The target is small ribosomal subunit protein bS6.

Target sequence: METRKYEITYIIRPDIEESAKSELVDRFDKILADNGATIADSKDWSTRRFAYPIAKYTEGTYHVVNLTTDSDQALNEFDRLAKFSDDILRHMIVKLDA

Starting nanobody, numbered sequentially along the chain: QVQLVESGGGLVQAGGSLRLSCAASGYTSSIYDMGWYRQAPGKERELVAGIVLSDGETYYADSVKGRFTISRDNAKNTVYLQMNSLKPEDTAVYYCAAAEFIGLPPDYWGQGTQVTVSS

This is the structural model for those sequences.
Amino acid sequence: METRKYEITYIIRPDIEESAKSELVDRFDKILADNGATIADSKDWSTRRFAYPIAKYTEGTYHVVNLTTDSDQALNEFDRLAKFSDDILRHMIVKLDA
Amino acid sequence: QVQLVESGGGLVQAGGSLRLSCAASGYTSSIYDMGWYRQAPGKERELVAGIVLSDGETYYADSVKGRFTISRDNAKNTVYLQMNSLKPEDTAVYYCAAAEFIGLPPDYWGQGTQVTVSS
């Protein structure tokens, strides 16, 4: 298996308390690392107003994780757990390759 | 580059129906949001309907809810807009649009297709 680069973006609800947001980010970074990913960067990109409402919210904070992994394990586990989180409105997983 | 090609526009009587299609091609692997916008003369371009490609969630402008339906065919990278119960107020150029980020304004636009609804 070859090491591949990914960018995960997830949208955090805007009314989350700062400490809870910190814990959410740390938890999902750990999920990725524990499942075989190497995290190059994990940071808030921007809080943006949406072009349309998402789950009745009109804005959200986009958090971006750049990572590498040689299997689908980290991505699959992230996808599974993000779907059950009440604090993550949406997520996107993009493979970064020329 | 992502290319969006619309089809299905035309002239229709009030109360009638049209179905628009938009085919996406090129580097489509990073597109997560697709939709339709429209622009009537002298007005700003407005979102009509959108669909999130990863989970199929849809969004509609209030003015078209219950009359328009957005859907997709992932095998062909195509989205559709079924427009029923058309009104003269729906007359506009309809643009297919795509975004790399769910919820944000589109990064890519089609050429537009004219929809004219006569009374």

All structures and binding outcomes described here are computed predictions, and none has been measured.

## Design 1: Y32I, G103H, P105D

Y32I, G103H and P105D are expected to weaken binding greatly relative to the starting nanobody, which serves as the template. In the template, Tyr32 of CDR1 rests against target Met92 and Val94, while the backbone of Gly103 in CDR3 hydrogen-bonds to target Ala51 and Tyr52. Binder Pro105 only grazes target Ala51. The mutant has no reliable bound structure, so the responsible mutation cannot be identified.

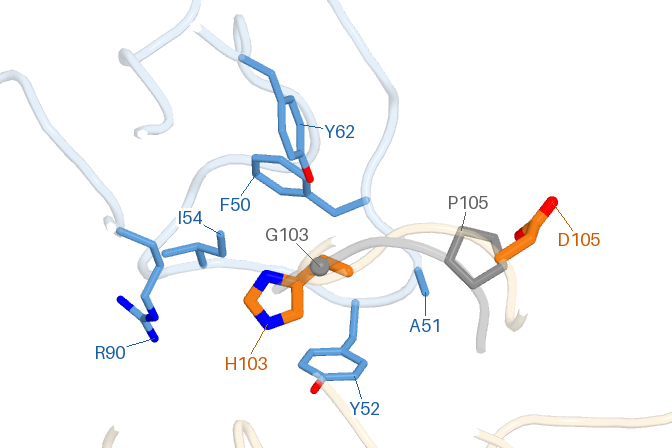
G103H and P105D near target Ala51, Tyr52 and Tyr62, with old side chains gray, new ones orange and target residues blue. Each close-up shows one of several predicted models, with close polar atoms joined by dashes; the description keeps to bonds found in a majority of the models.

## Design 2: Y32W, D55L, G103K

Carrying Y32W, D55L and G103K, the binder is predicted to be severely impaired, and it finds no convincing position on the target. Leucine cannot keep the salt bridge from CDR2 Asp55 to target Arg90, and lysine may crowd the close backbone approach of binder Gly103.

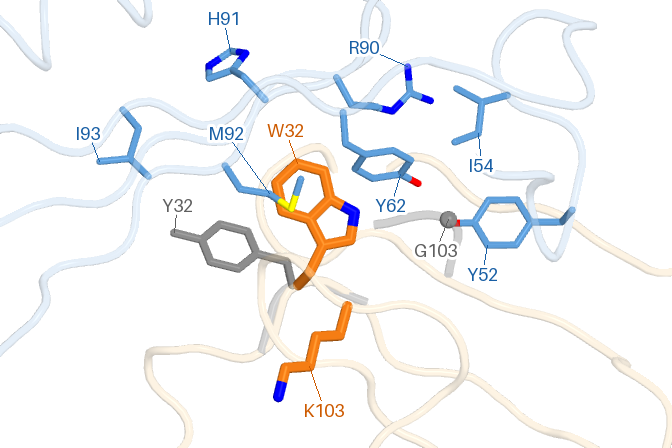
Y32W and G103K, laid onto the template's pose, with target Tyr52, Tyr62 and Met92.

## Design 3: Y32W, L104I, P105L

The model suggests that Y32W, L104I and P105L leave affinity far lower than before. The template's Leu104 lies against target Trp45, Arg48 and Tyr62. All the replacements are hydrophobic, yet no dependable complex emerges, which hints that shape matters as well as nonpolar character.

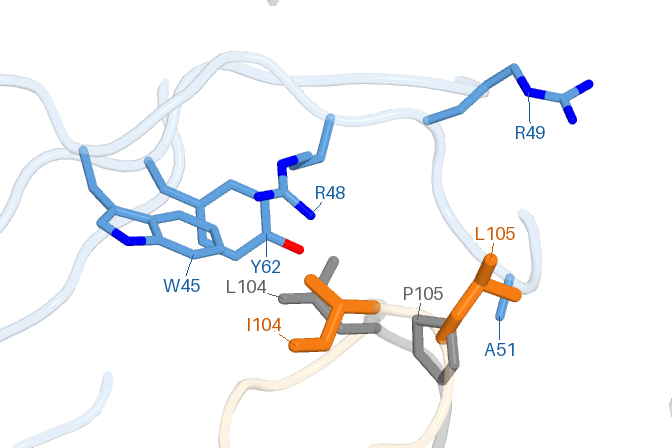
L104I and P105L beside target Trp45, Arg48 and Ala51.

## Design 4: Y32L, Y59F, I102F

Y32L, Y59F and I102F should, by prediction, weaken binding sharply. In the template, Tyr59 contacts target Tyr52, and Ile102 sits against target Arg90 and Met92 while its backbone hydrogen-bonds to target Tyr62. A rigid ring may fit poorly there, but the mutant's placement is too uncertain to tell.

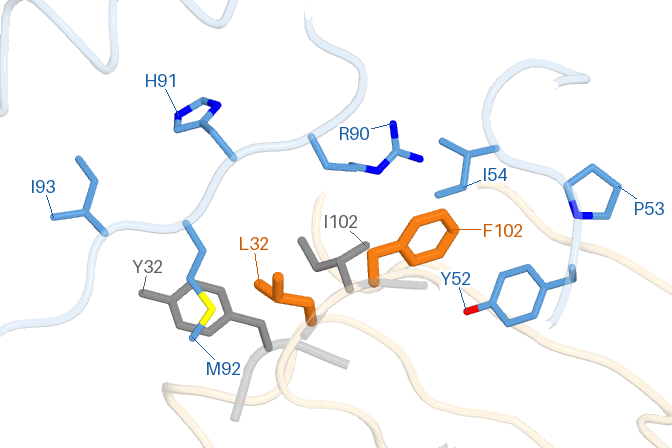
I102F and Y32L with target Tyr52, Arg90 and Met92.

## Design 5: E100L, F101G, L104G

With E100L, F101G and L104G, predicted binding falls far below the template's, and no credible pose remains. Binder Glu100 merely brushes target Met92, but Phe101 covers target Thr9, Tyr62 and Met92. Glycines at binder positions 101 and 104 strip away nonpolar surface and probably loosen CDR3.

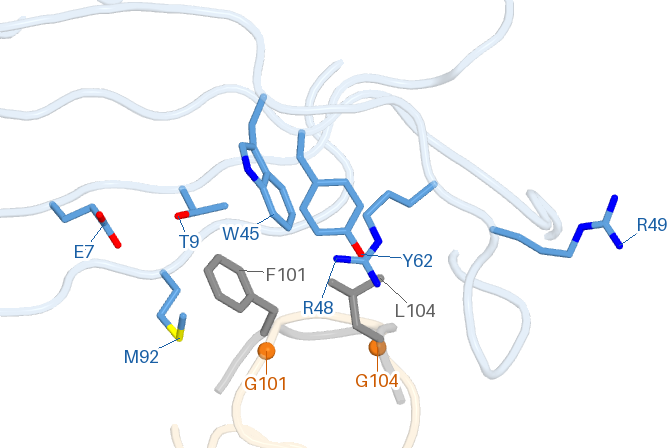
L104G and F101G opposite target Thr9, Trp45, Tyr62 and Met92.

## Design 6: D33T, F101R, L104K

The model indicates that D33T, F101R and L104K leave affinity much lower, with the binding geometry unresolved. The template's Asp33 hydrogen-bonds to target Tyr52, which shorter threonine may not reach. The CDR3 mutations put positive charges on a largely nonpolar surface near target Arg48, a plausible further penalty.

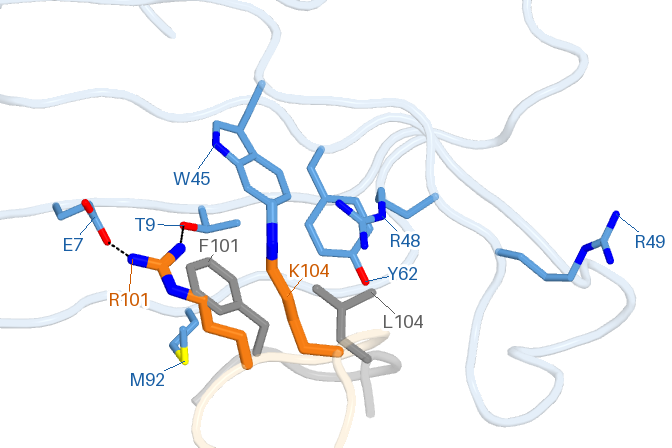
L104K and F101R near target Trp45, Arg48 and Met92.

## Design 7: V52I, S54Y, F101Y

V52I, S54Y and F101Y are expected to strengthen binding, and this design becomes the template. Binder Ser54 scarcely reached target His91, whereas Tyr54 lies against target Met92 and Ile93 and hydrogen-bonds to the Ile93 backbone, a bond that binder Tyr32 gives up. Binder Tyr101 keeps target Thr9 and Met92, no longer leans on Tyr62, and adds a hydrogen bond to target Glu7. Binder Ile52 remains as peripheral as the valine. The new tyrosines are likely contributors, although neither is tested alone.

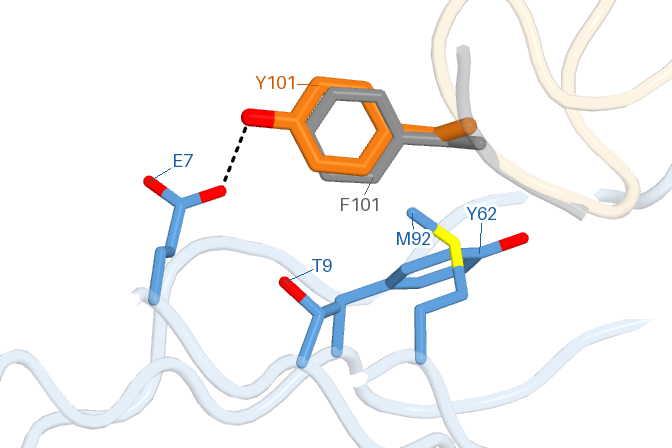
F101Y with target Glu7, Thr9, Tyr62 and Met92.

## Design 8: I31L, Y32F, P105E

Carrying I31L, Y32F and P105E, the binder is predicted to be impaired relative to the new template. Binder Phe32 preserves the contacts with target Met92 and Val94, position 31 stays out of steady contact, and Glu105 loses the proline's faint touch on target Arg49 and Ala51. Binder Tyr54 also loses its Met92 contact and Ile93 hydrogen bond, which may contribute to the decline.

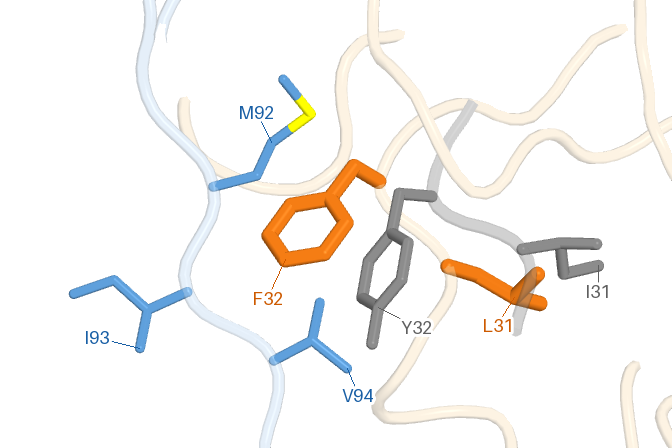
Y32F and I31L beside target Met92, Ile93 and Val94.

## Design 9: Y32L, I52L, G103R

The model suggests that Y32L, I52L and G103R leave affinity far lower, without a trustworthy complex. Binder Ile52 had little contact to lose. Removing the ring at binder position 32 and adding bulk where Gly103 meets target Ala51 and Tyr52 seem the likelier causes.

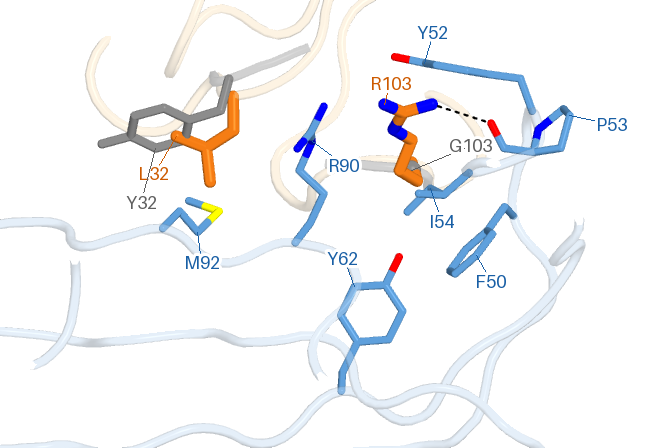
G103R and Y32L with target Tyr52, Tyr62 and Met92.

## Design 10: Y32F, A99G, P105E

Y32F, A99G and P105E are expected to strengthen binding greatly, making this design the template. Binder Phe32 retains target Met92 and Val94, while Gly99 and Glu105 make no steady contact. The gains lie elsewhere in the binder: Tyr27 hydrogen-bonds to the backbone of target Lys95, Ile52 settles against target Tyr52, and Tyr54 trades target Met92 and Ile93 for Arg90.

Design 8 shares Y32F, P105E and the same Tyr54 losses, so the contrast comes from adding A99G, omitting I31L, or both. Since neither position holds the target directly, an effect on loop conformation is a reasonable inference.

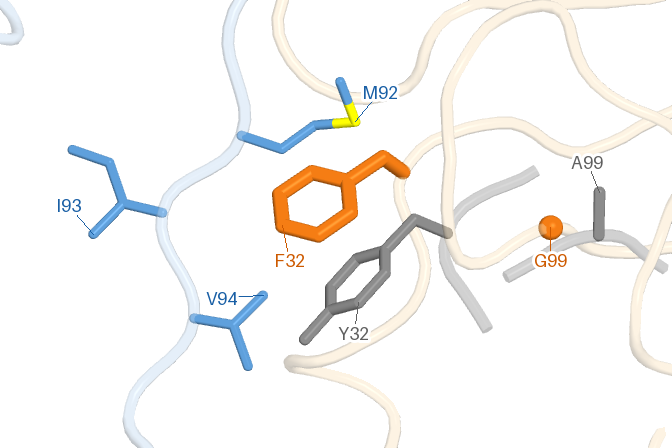
Y32F and A99G with target Met92, Ile93 and Val94.

## Design 11: F32I, D55A, L104I

Carrying F32I, D55A and L104I, the binder is predicted to be far weaker than the template and cannot be placed reliably. Alanine forfeits the salt bridge to target Arg90. The isoleucines, which branch close to the backbone, may fit poorly where Phe32 met target Met92 and Leu104 met target Trp45.

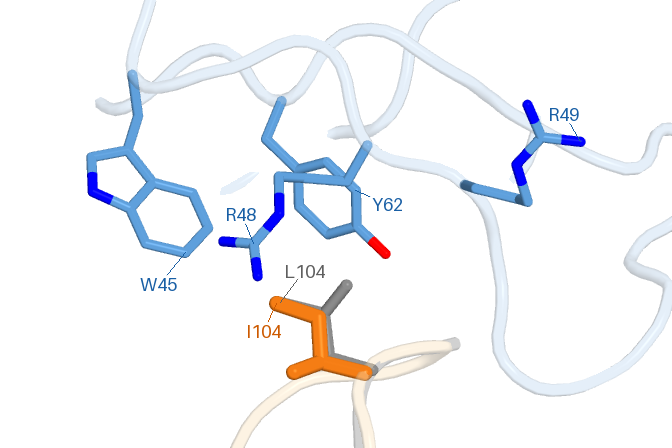
L104I against target Trp45, Arg48 and Tyr62.

## Design 12: D55T, Y101E, G103T

According to the model, D55T, Y101E and G103T leave affinity much lower and the pose undetermined. The template's Tyr101 contacts target Thr9, Trp45 and Met92 and hydrogen-bonds to Glu7, which a glutamate would probably repel. The threonines remove the charge facing target Arg90 and may obstruct the backbone pairing with target Ala51.

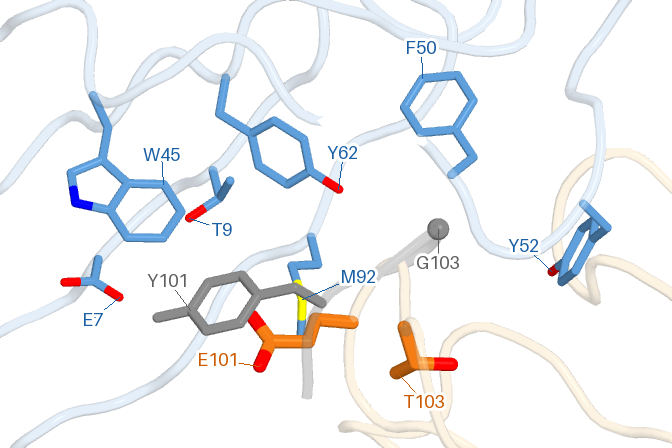
Y101E and G103T near target Glu7, Trp45 and Tyr52.

## Design 13: F32T, I52A, Y101V

F32T, I52A and Y101V are expected to weaken binding greatly. A complex is still modelled, but each smaller side chain does less. Binder Thr32 keeps target Met92 without Val94, Ala52 leaves target Tyr52 and only skims Arg90, and Val101 exchanges all the tyrosine's partners for target Tyr62. Binder Tyr27 releases target Lys95, and Tyr54 shifts from target Arg90 toward Asp79 and Met92, apparently without compensating.

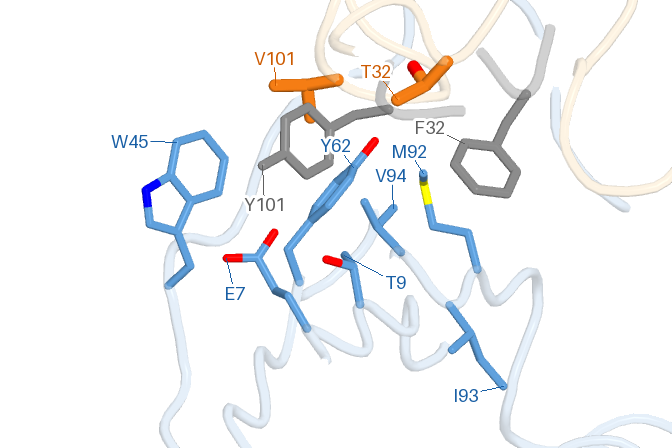
Y101V and F32T with target Glu7, Tyr62, Met92 and Val94.

## Design 14: F32M, D33T, Y54F

With F32M, D33T and Y54F, the binder is predicted to be heavily impaired. Binder Met32 still reaches target Met92 and Val94, but Thr33 loses the hydrogen bond to target Tyr52. The template's Tyr54 lay along target Arg90 and hydrogen-bonded to the His91 backbone, whereas Phe54 has no stable contact. Binder Ile52 and Asp55 also disengage, suggesting that these hydrogen bonds help to seat CDR2.

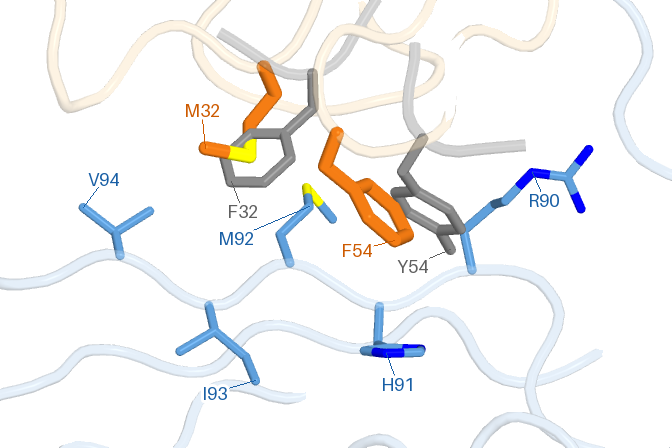
F32M and Y54F beside target Arg90, His91, Met92 and Val94.

## Design 15: D33L, Y54W, E57D

The model suggests that D33L, Y54W and E57D leave affinity far lower, with no well-defined complex. Leucine cannot replace Asp33's hydrogen bond to target Tyr52, and tryptophan lacks the tyrosine hydroxyl. The template's Glu57 forms a salt bridge with target Arg90, which the shorter aspartate may struggle to maintain.

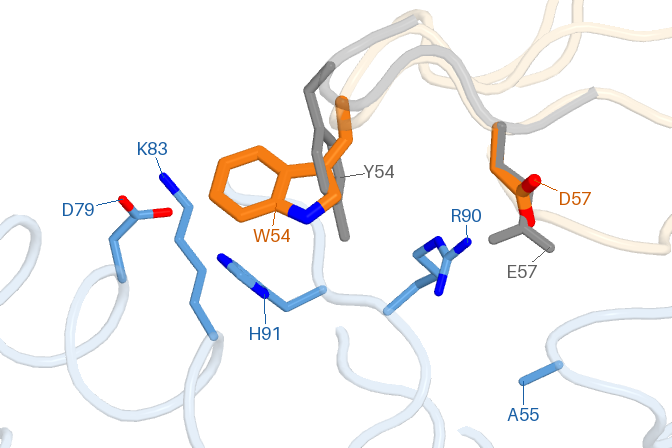
Y54W and E57D, laid onto the template's pose, near target Arg90 and His91.

## Design 16: Y59L, Y101F, G103H

Y59L, Y101F and G103H are expected to weaken binding severely, and the pose is again uncertain. The binder loses the Tyr59 ring against target Tyr52 and Pro53, and the hydroxyl facing target Glu7. Phe101 was compatible with the starting complex, so suspicion falls more on the other mutations, particularly the loss of Gly103.

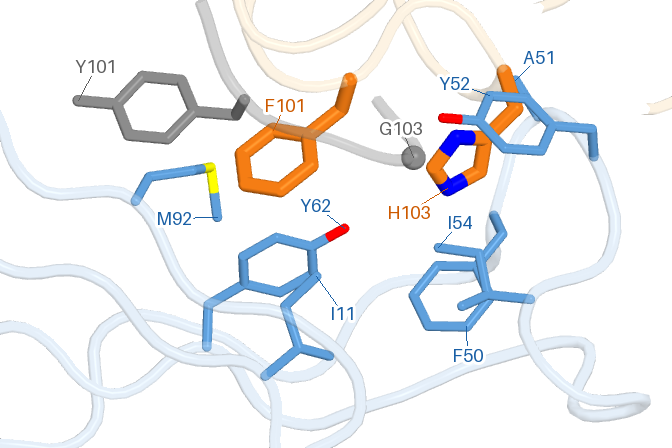
G103H and Y101F, laid onto the template's pose, with target Ala51, Tyr52, Tyr62 and Met92.

## What the predictions favor

Design 10 is the best overall and has a confidently modelled interface. It carries Y32F, V52I, S54Y, A99G, F101Y and P105E, and is predicted to bind far better than the starting nanobody.

Final sequence: QVQLVESGGGLVQAGGSLRLSCAASGYTSSIFDMGWYRQAPGKERELVAGIILYDGETYYADSVKGRFTISRDNAKNTVYLQMNSLKPEDTAVYYCAAGEYIGLEPDYWGQGTQVTVSS

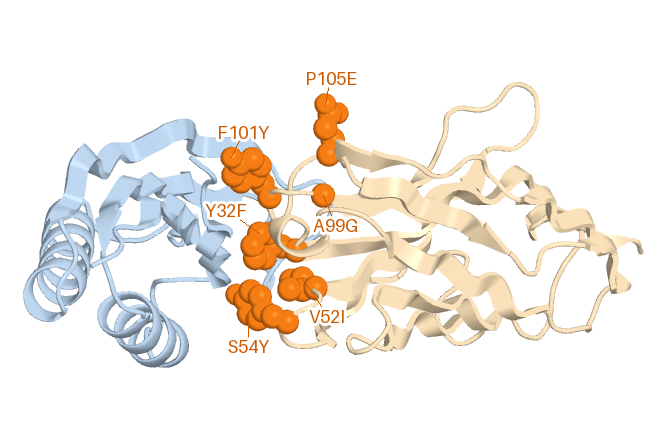
The final complex, with the target pale blue, the binder pale orange and side chains that differ from the start as orange spheres.

Along the target's strands, the predictions favor phenylalanine or tyrosine at binder position 32 over Met92 and Val94, and tyrosine at 101 to combine ring contact with a hydrogen bond to Glu7. Binder Ile102 and Leu104 supply nonpolar contact around target Met92 and Trp45 respectively, and binder Tyr27 reaches the Lys95 backbone. Target Arg90 is best served by acidic residues at binder positions 55 and 57, with Tyr54 alongside.

On the target's loop, Tyr52 favors a hydrogen bond from binder Asp33 and contact with binder Leu47, Ile52 and Tyr59. Glycine is preferred at binder position 103, as every design replacing it loses a reliable pose. The predictions also discourage charged or very small residues at binder positions 101 and 104, and loss of the acids at 33 and 55. Because mutations always come in groups, these preferences are inferences from recurring patterns.